# A nanobody against a putative phosphoglycerate mutase from Actinomycetes

The nanobody covered a mixed surface on this putative phosphoglycerate mutase: an acidic loop near the N-terminus, helices bearing aromatic and charged side chains, and a partly hydrophobic loop near the C-terminus. Every structure and binding effect described here was predicted by computation, not measured.

Target sequence: MGTLILVRHAQAEDHETSDPALSDEGRRQAALLGSRLTNSSASAILHGSRRRARQTAEVVAELLHVPLQQTTLLEDRTPFPSLERWDDYPPHRWGFLKGTPEAERDINGEALAEAWRELTARSRDSTLIAVTHAFVVGSFVSHALDAPSDAWMKLPIANTSITELQYSSGEWSAMTVNDTHHLDSL

Starting nanobody: QLQLVESGGGLVQAGGSLRLSCTASGFAAIMGWFRQGPGKEREFVASIEWFGGSIYYADSVKGRFTISRDNAKNTLYLQMNSLKSEDTAVYYCATRFGKGGTVDRPESYDYWGKGTRVTVSS

The two are predicted to dock like this:
């Protein structure tokens, strides 16, 4: 049995930098997240390169005493239709898609699909914590459920939320999605 | 073109409550509330990310106002409690498509509603 614990990074500063650090609120969120995860059997914490993901992972790793590993599999990516696939999305969502930064556009979700395959291969018989971004988490849930290509847009994923996917009997199941119970004291 | 329609404004006594709504014709990455009081510049009130709820409040409203959203209805809400006379303003809903950046500056937002008036009487 394998477990993939998906975490969206904690709240970042709202200042004008292109890669802001965690806000004060984000640091409080990350500390509560780490305390909640102390009972996990995680063998490693993976994270993307953005400061908000790295800093969230660092706070959790300090509390759990497990290795950190940066990976391109967890970069901030957003599925984006190629010209012939816009009809996979209802027209009222097209404005949002057009606002997606060029650097984050994952054409037809191909990089996210590859990342899903690679991460699930690593977590088939172990527990991994993956600190990443909202649309990455939504995309991985969509892959676990064999959901339609636009399903990631319907999954609100909050800062420091926990999404737990488990592998058993040859398939993945979503055990919880977007759980923020550790934030109830805030 | 994205359209934003505010409602819920009105006259209320100090200490009272109002709930503002803003219905959007499409989705954006960040939605927010701004207000402009008599003789004042437009100021930030609160913002929320569409997909996961990073929420920011101006210091003057923390603990009294709550921003929320209903994704199924494309509607943004502002619950205003413990209203004071200085909360009297025209309240504007605003959106932006892009992620990141500074949420508390009006120039960071791409689309604006026409506003709804809130008057708090003593």
């Amino acid at each position: 049995m394998g477990t993939l614990i998906l975490v969206r990074h904690a709240q970042a500063e709202d200042h004008e930098t292109s890669d802001p650090a965690l806000s004060d609120e984000g640091r409080r969120q990350a500390a509560l997240l780490g305390s909640r995860l102390t009972n996990s059997s995680a063998s490693a914490i993976l994270h993307g390169s953005r400061r908000r993901a790295r800093q969230t992972a660092e706070v959790v790793a300090e509390l759990l005493h497990v290795p950190l590993q940066q990976t391109t599999l967890l970069e901030d990516r957003t599925p984006f239709p190629s010209l012939e696939r816009w009809d996979d999305y209802p027209p009222h969502r097209w404005g949002f898609l057009k606002g997606t930064p060029e650097a984050e556009r994952d054409i037809n979700g191909e990089a996210l699909a590859e990342a899903w395959r690679e991460l699930t291969a690593r977590s088939r018989d172990s527990t991994l914590i993956a600190v990443t971004h909202a649309f990455v988490v939504g995309s991985f849930v969509s892959h676990a459920l064999d959901a339609p290509s636009d399903a990631w847009m319907k999954l609100p994923i909050a800062n420091t939320s926990i999404t737990e996917l488990q592998y058993s009997s040859g398939e993945w199941s979503a055990m919880t999605v977007n759980d923020t119970h550790h934030l109830d004291s805030l | 073109q994205l359209q934003l329609v505010e409602s819920g404004g009105g006259l209320v006594q100090a200490g009272g409550s109002l709930r503002l709504s803003c219905t959007a014709s499409g989705f954006a990455a960040i939605m927010g509330w701004f207000r402009q009081g008599p003789g004042k510049e437009r100021e930030f009130v609160a913002s929320i990310e569409w997909f996961g709820g990073s929420i920011y409040y101006a210091d003057s409203v923390k603990g009294r106002f709550t921003i929320s959203r209903d994704n199924a209805k494309n509607t943004l809400y502002l619950q205003m409690n413990s209203l004071k006379s200085e909360d009297t303003a025209v309240y504007y809903c605003a959106t932006r498509f892009g992620k990141g950046g500074t949420v508390d500056r009006p120039e960071s937002y791409d689309y604006w509603g026409k506003g709804t008036r809130v008057t708090v009487s003593s």

Residues are numbered sequentially along each chain, not by an antibody scheme. All mutations were in the binder, and each design was built from and compared with the parent, the best design up to that point.

## The glycine pair beside target R8

G52→E ranked worse than the starting nanobody. The glycine had only grazed target R8, I157, A158 and N159, and the mutant could not be placed reliably. Glutamate can pair with arginine, but there may have been no room for it here.

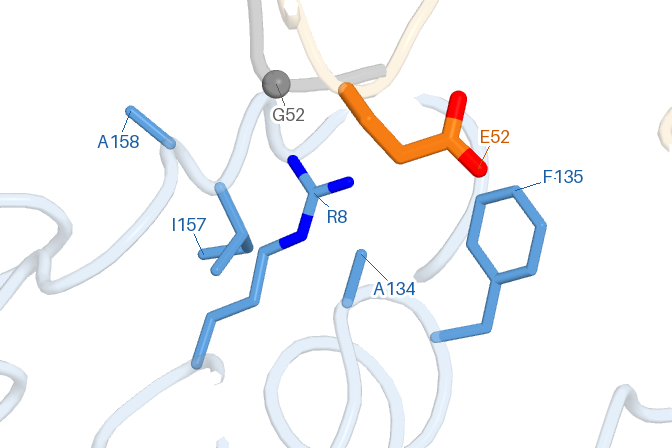
G52→E near target R8, I157 and A158, with the old residue in gray, the new in orange and target residues in blue. The close-ups each come from a single predicted structure, whose polar contacts are dashed; the text goes by what most predictions agree on, which may be fewer bonds.

G53→V/V103→Y was expected to hurt binding. In the parent, binder G53 lightly touched target R8 and N159, while binder V103 rested against target D14. Both mutations added bulk, but no dependable model emerged, and neither could be singled out as the cause.

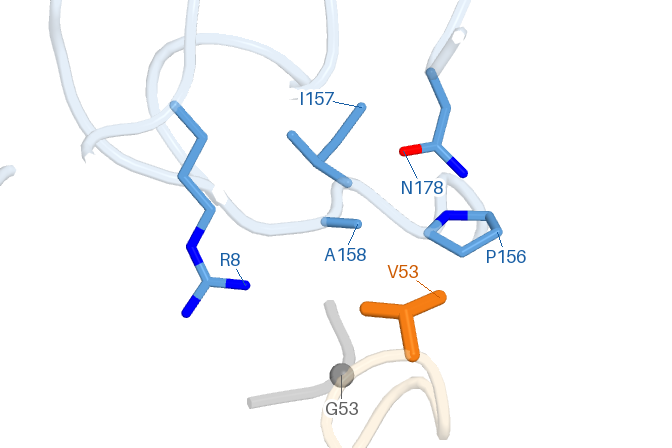
G53→V near target R8, P156, I157 and A158.

## The helical face and the acidic loop

K99→F was predicted to destabilize the complex. The lysine had formed salt bridges with target D76 and E104 and lain against target F135. The mutant's binding geometry was uncertain, but phenylalanine cannot replace those charge pairs, which probably explained the loss.

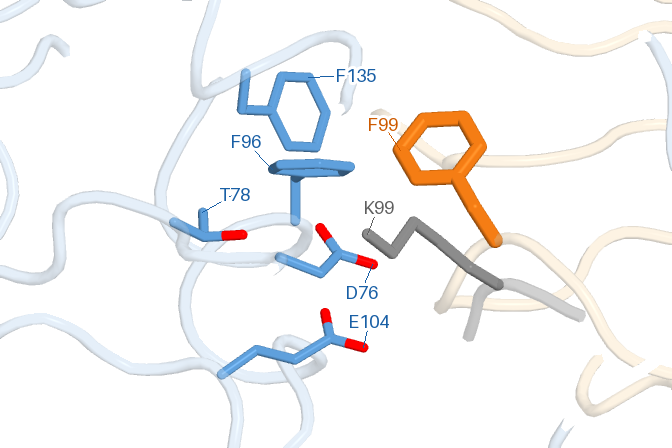
K99→F among target D76, E104 and F135.

F97→L ranked better and became the parent. Phenylalanine had contacted target G95 and F96, whereas leucine touched only G95, and binder T102 gained a contact with target H15. The smaller hydrophobic side chain may have let the binder loop settle differently.

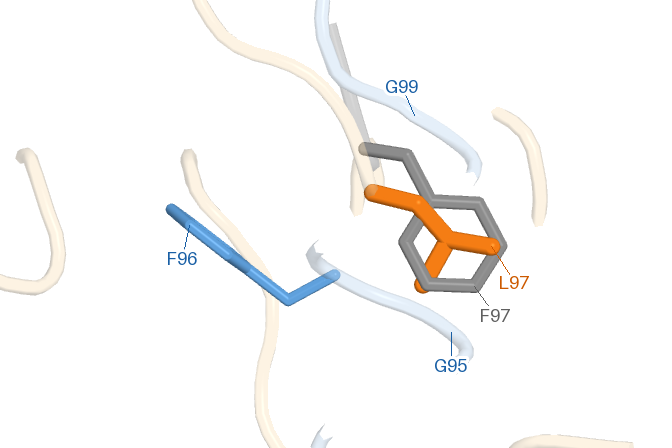
F97→L beside target G95, F96 and G99.

With D104→L, predicted affinity was higher, and the mutation was kept. Aspartate had placed a negative charge near target D14; leucine packed against that residue instead. Binder T102 also exchanged its contact with target H15 for a hydrogen bond to D14. Relief of charge repulsion was a likely contributor.

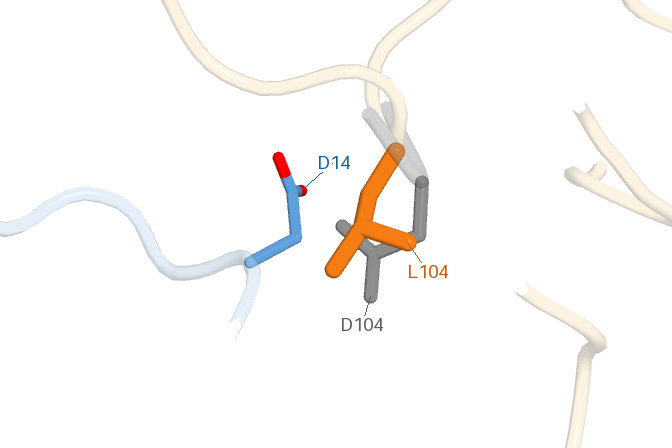
D104→L beside target D14.

L97→V was expected to hurt, so leucine stayed. Valine touched target F96 as well as G95, but binder L104 lost its packing against target D14. Both residues that reached F96 from position 97 ranked below leucine, suggesting that the fit of the whole loop mattered more than this contact.

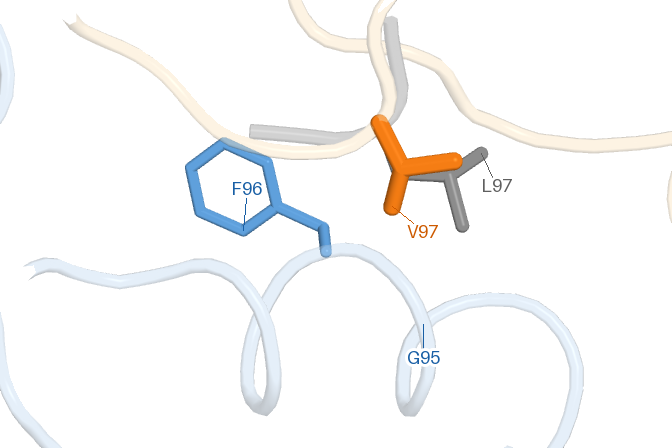
L97→V beside target G95 and F96.

## Contacts with target A158, D14 and E16

G52→I/R105→D ranked far worse. In the parent, binder G52 brushed target A158, and binder R105 lay against target E16 in a salt bridge. The mutant had no trustworthy placement. Crowding at position 52 and repulsion from E16 were both plausible, but their effects could not be separated.

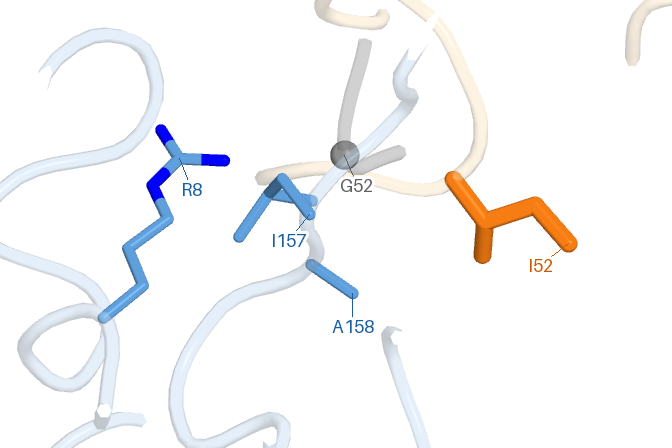
G52→I laid onto the parent's pose, near target R8, I157 and A158.

L104→N/R105→A lowered predicted affinity. Asparagine replaced leucine's packing against target D14 with a backbone hydrogen bond, while alanine gave up the salt bridge to target E16 and made no lasting contact. Binder T102 also lost its hydrogen bond to D14. Either mutation could have been responsible.

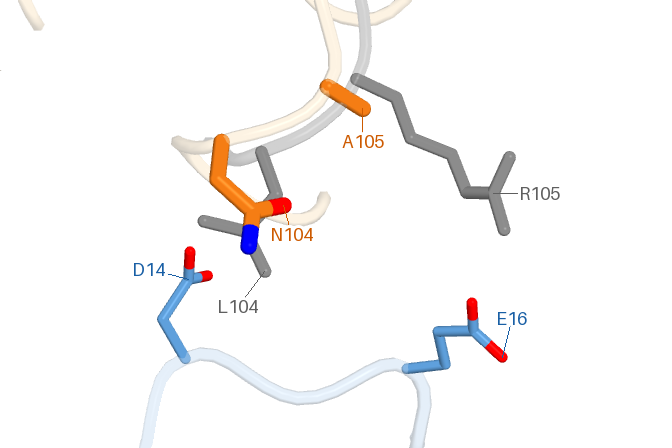
L104→N/R105→A beside target D14 and E16.

## Around target F96 and F135

A29→Y was predicted to stabilize the complex and was carried forward. Alanine had reached only target F96, whereas tyrosine spanned F96 and F135. Binder F51 and K99 lost their contacts with F135, and binder G52 gained a backbone hydrogen bond with target N159. The ring probably covered this aromatic patch better than a methyl group could.

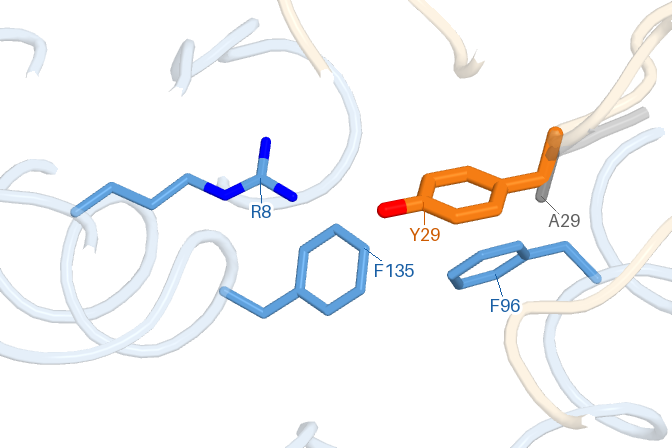
A29→Y near target R8, F96 and F135.

K99→R ranked worse. Arginine kept the salt bridges to target D76 and E104, added a hydrogen bond to target T78 and packing against F135, and avoided lysine's closeness to the positive target R52. These apparently favorable contacts did not explain the result.

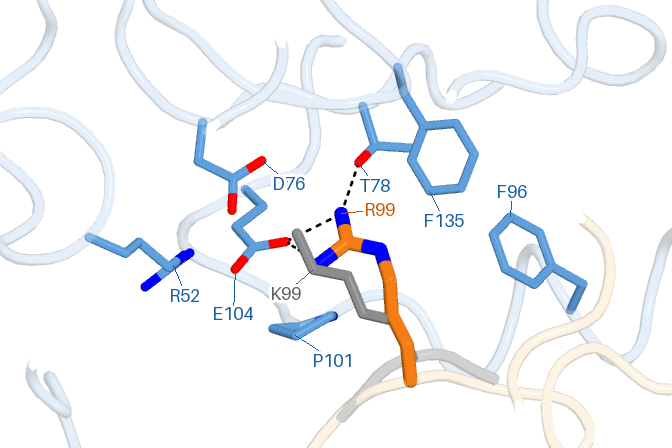
K99→R among target R52, D76, T78, E104 and F135.

## Contacts with target N159 and R93

S54→R was predicted to destabilize the complex. Arginine gained a salt bridge to target D14 and kept a backbone hydrogen bond to target N159, but lost serine's other bond to N159 and its contact with target Q11. Nearby packing shifted, and binder G52 lost its backbone bond to N159. The new charge pair apparently did not repay this disruption.

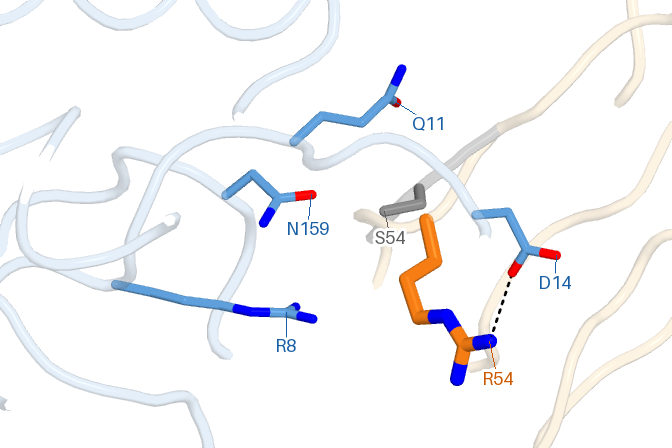
S54→R near target Q11, D14 and N159.

For F27→E/S54→L, predicted affinity was much lower. Binder F27 had packed against target R93 and F96; glutamate formed a salt bridge with R93 and touched target H92, but left F96. Leucine kept serine's contact with target Q11, while the hydrogen bonds from binder positions 52 and 54 to target N159 disappeared. Losses at either site could have contributed.

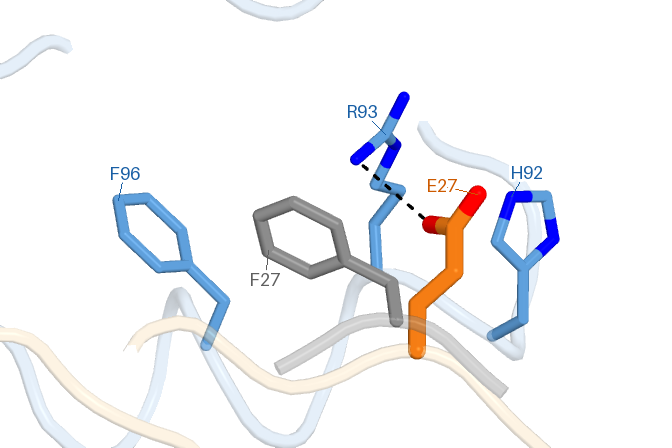
F27→E beside target H92, R93 and F96.

G53→P ranked about the same, and the parent was retained. Where glycine had skimmed target R8 and N159, proline packed against A158 and N159. However, binder G52 lost its backbone bond to N159, and binder W50 moved from target L155 and P156 to M153. Gains and losses may have cancelled.

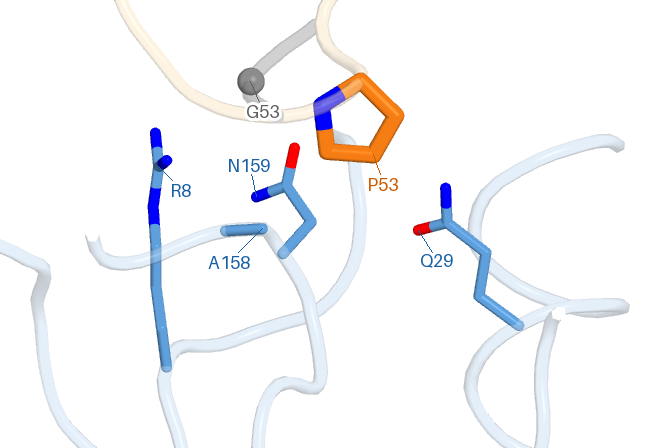
G53→P near target R8, A158 and N159.

## The acidic sites and target R8

K99→R/L104→R was expected to hurt binding. Binder R99 kept the salt bridge to target E104 but lost the one to D76, instead contacting target F96, T100 and F135 and the backbone of target G99. Binder R104 traded packing against target D14 for a salt bridge, and binder G52 lost its bond to target N159. Because K99→R alone had ranked worse, the effect of L104→R remained unclear.

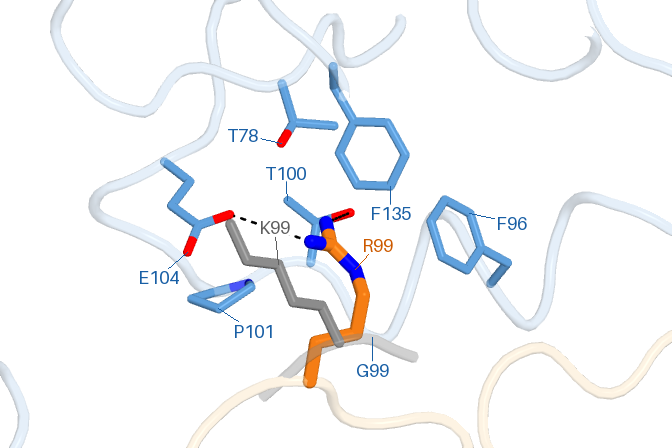
K99→R among target F96, G99, T100, E104 and F135.

F51→S/Y56→F raised predicted affinity, and both mutations were kept. Serine preserved the contact with target P156, added one with A158 and hydrogen-bonded to target R8. Binder F56 still lay against target E13 and D14, but lacked tyrosine's Q11 contact and its bond to the A12 backbone. Binder W50 gained packing against target M153 and K154, as did binder T102 against target E16, while binder G52 and S54 lost their respective links to target N159 and Q11. A smaller residue at position 51 may have given W50 room, although neither mutation was tested alone.

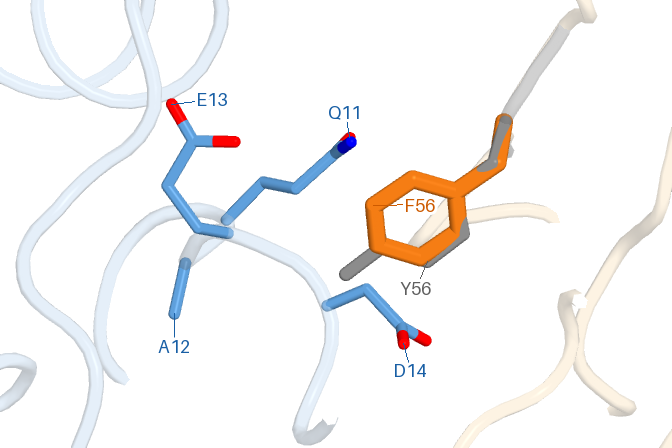
Y56→F beside target Q11, A12, E13 and D14.

## The whole interface

The best design carried A29→Y/F51→S/Y56→F/F97→L/D104→L and ranked far better than the start, with a confidently modelled interface.

Final nanobody: QLQLVESGGGLVQAGGSLRLSCTASGFAYIMGWFRQGPGKEREFVASIEWSGGSIFYADSVKGRFTISRDNAKNTLYLQMNSLKSEDTAVYYCATRLGKGGTVLRPESYDYWGKGTRVTVSS

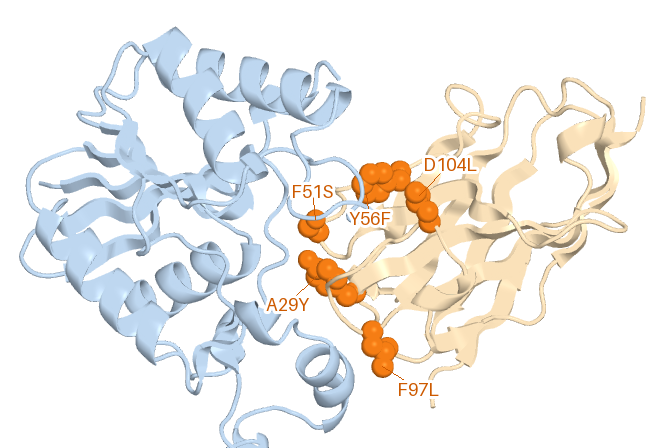
The final complex, with the target in pale blue, the binder in pale orange and side chains that differ from the start as orange spheres.

On the helical face, the predictions favored aromatic residues at binder positions 27 and 29 against target F96, leucine at 97 against target G95, and lysine at 99 paired with target D76 and E104. Along the acidic loop, they favored uncharged packing from binder F56 and L104, with a hydrogen bond from binder T102. In the best model, binder W50 covered target M153 through P156, binder E49 and S51 engaged target R8, and the small, polar binder S54 bonded to target N159.

The predictions argued against large side chains at binder positions 52 and 54, a negative charge beside target D14, and replacing binder K99, even with arginine. An added salt bridge did not ensure a better ranking when existing packing and hydrogen bonds were lost.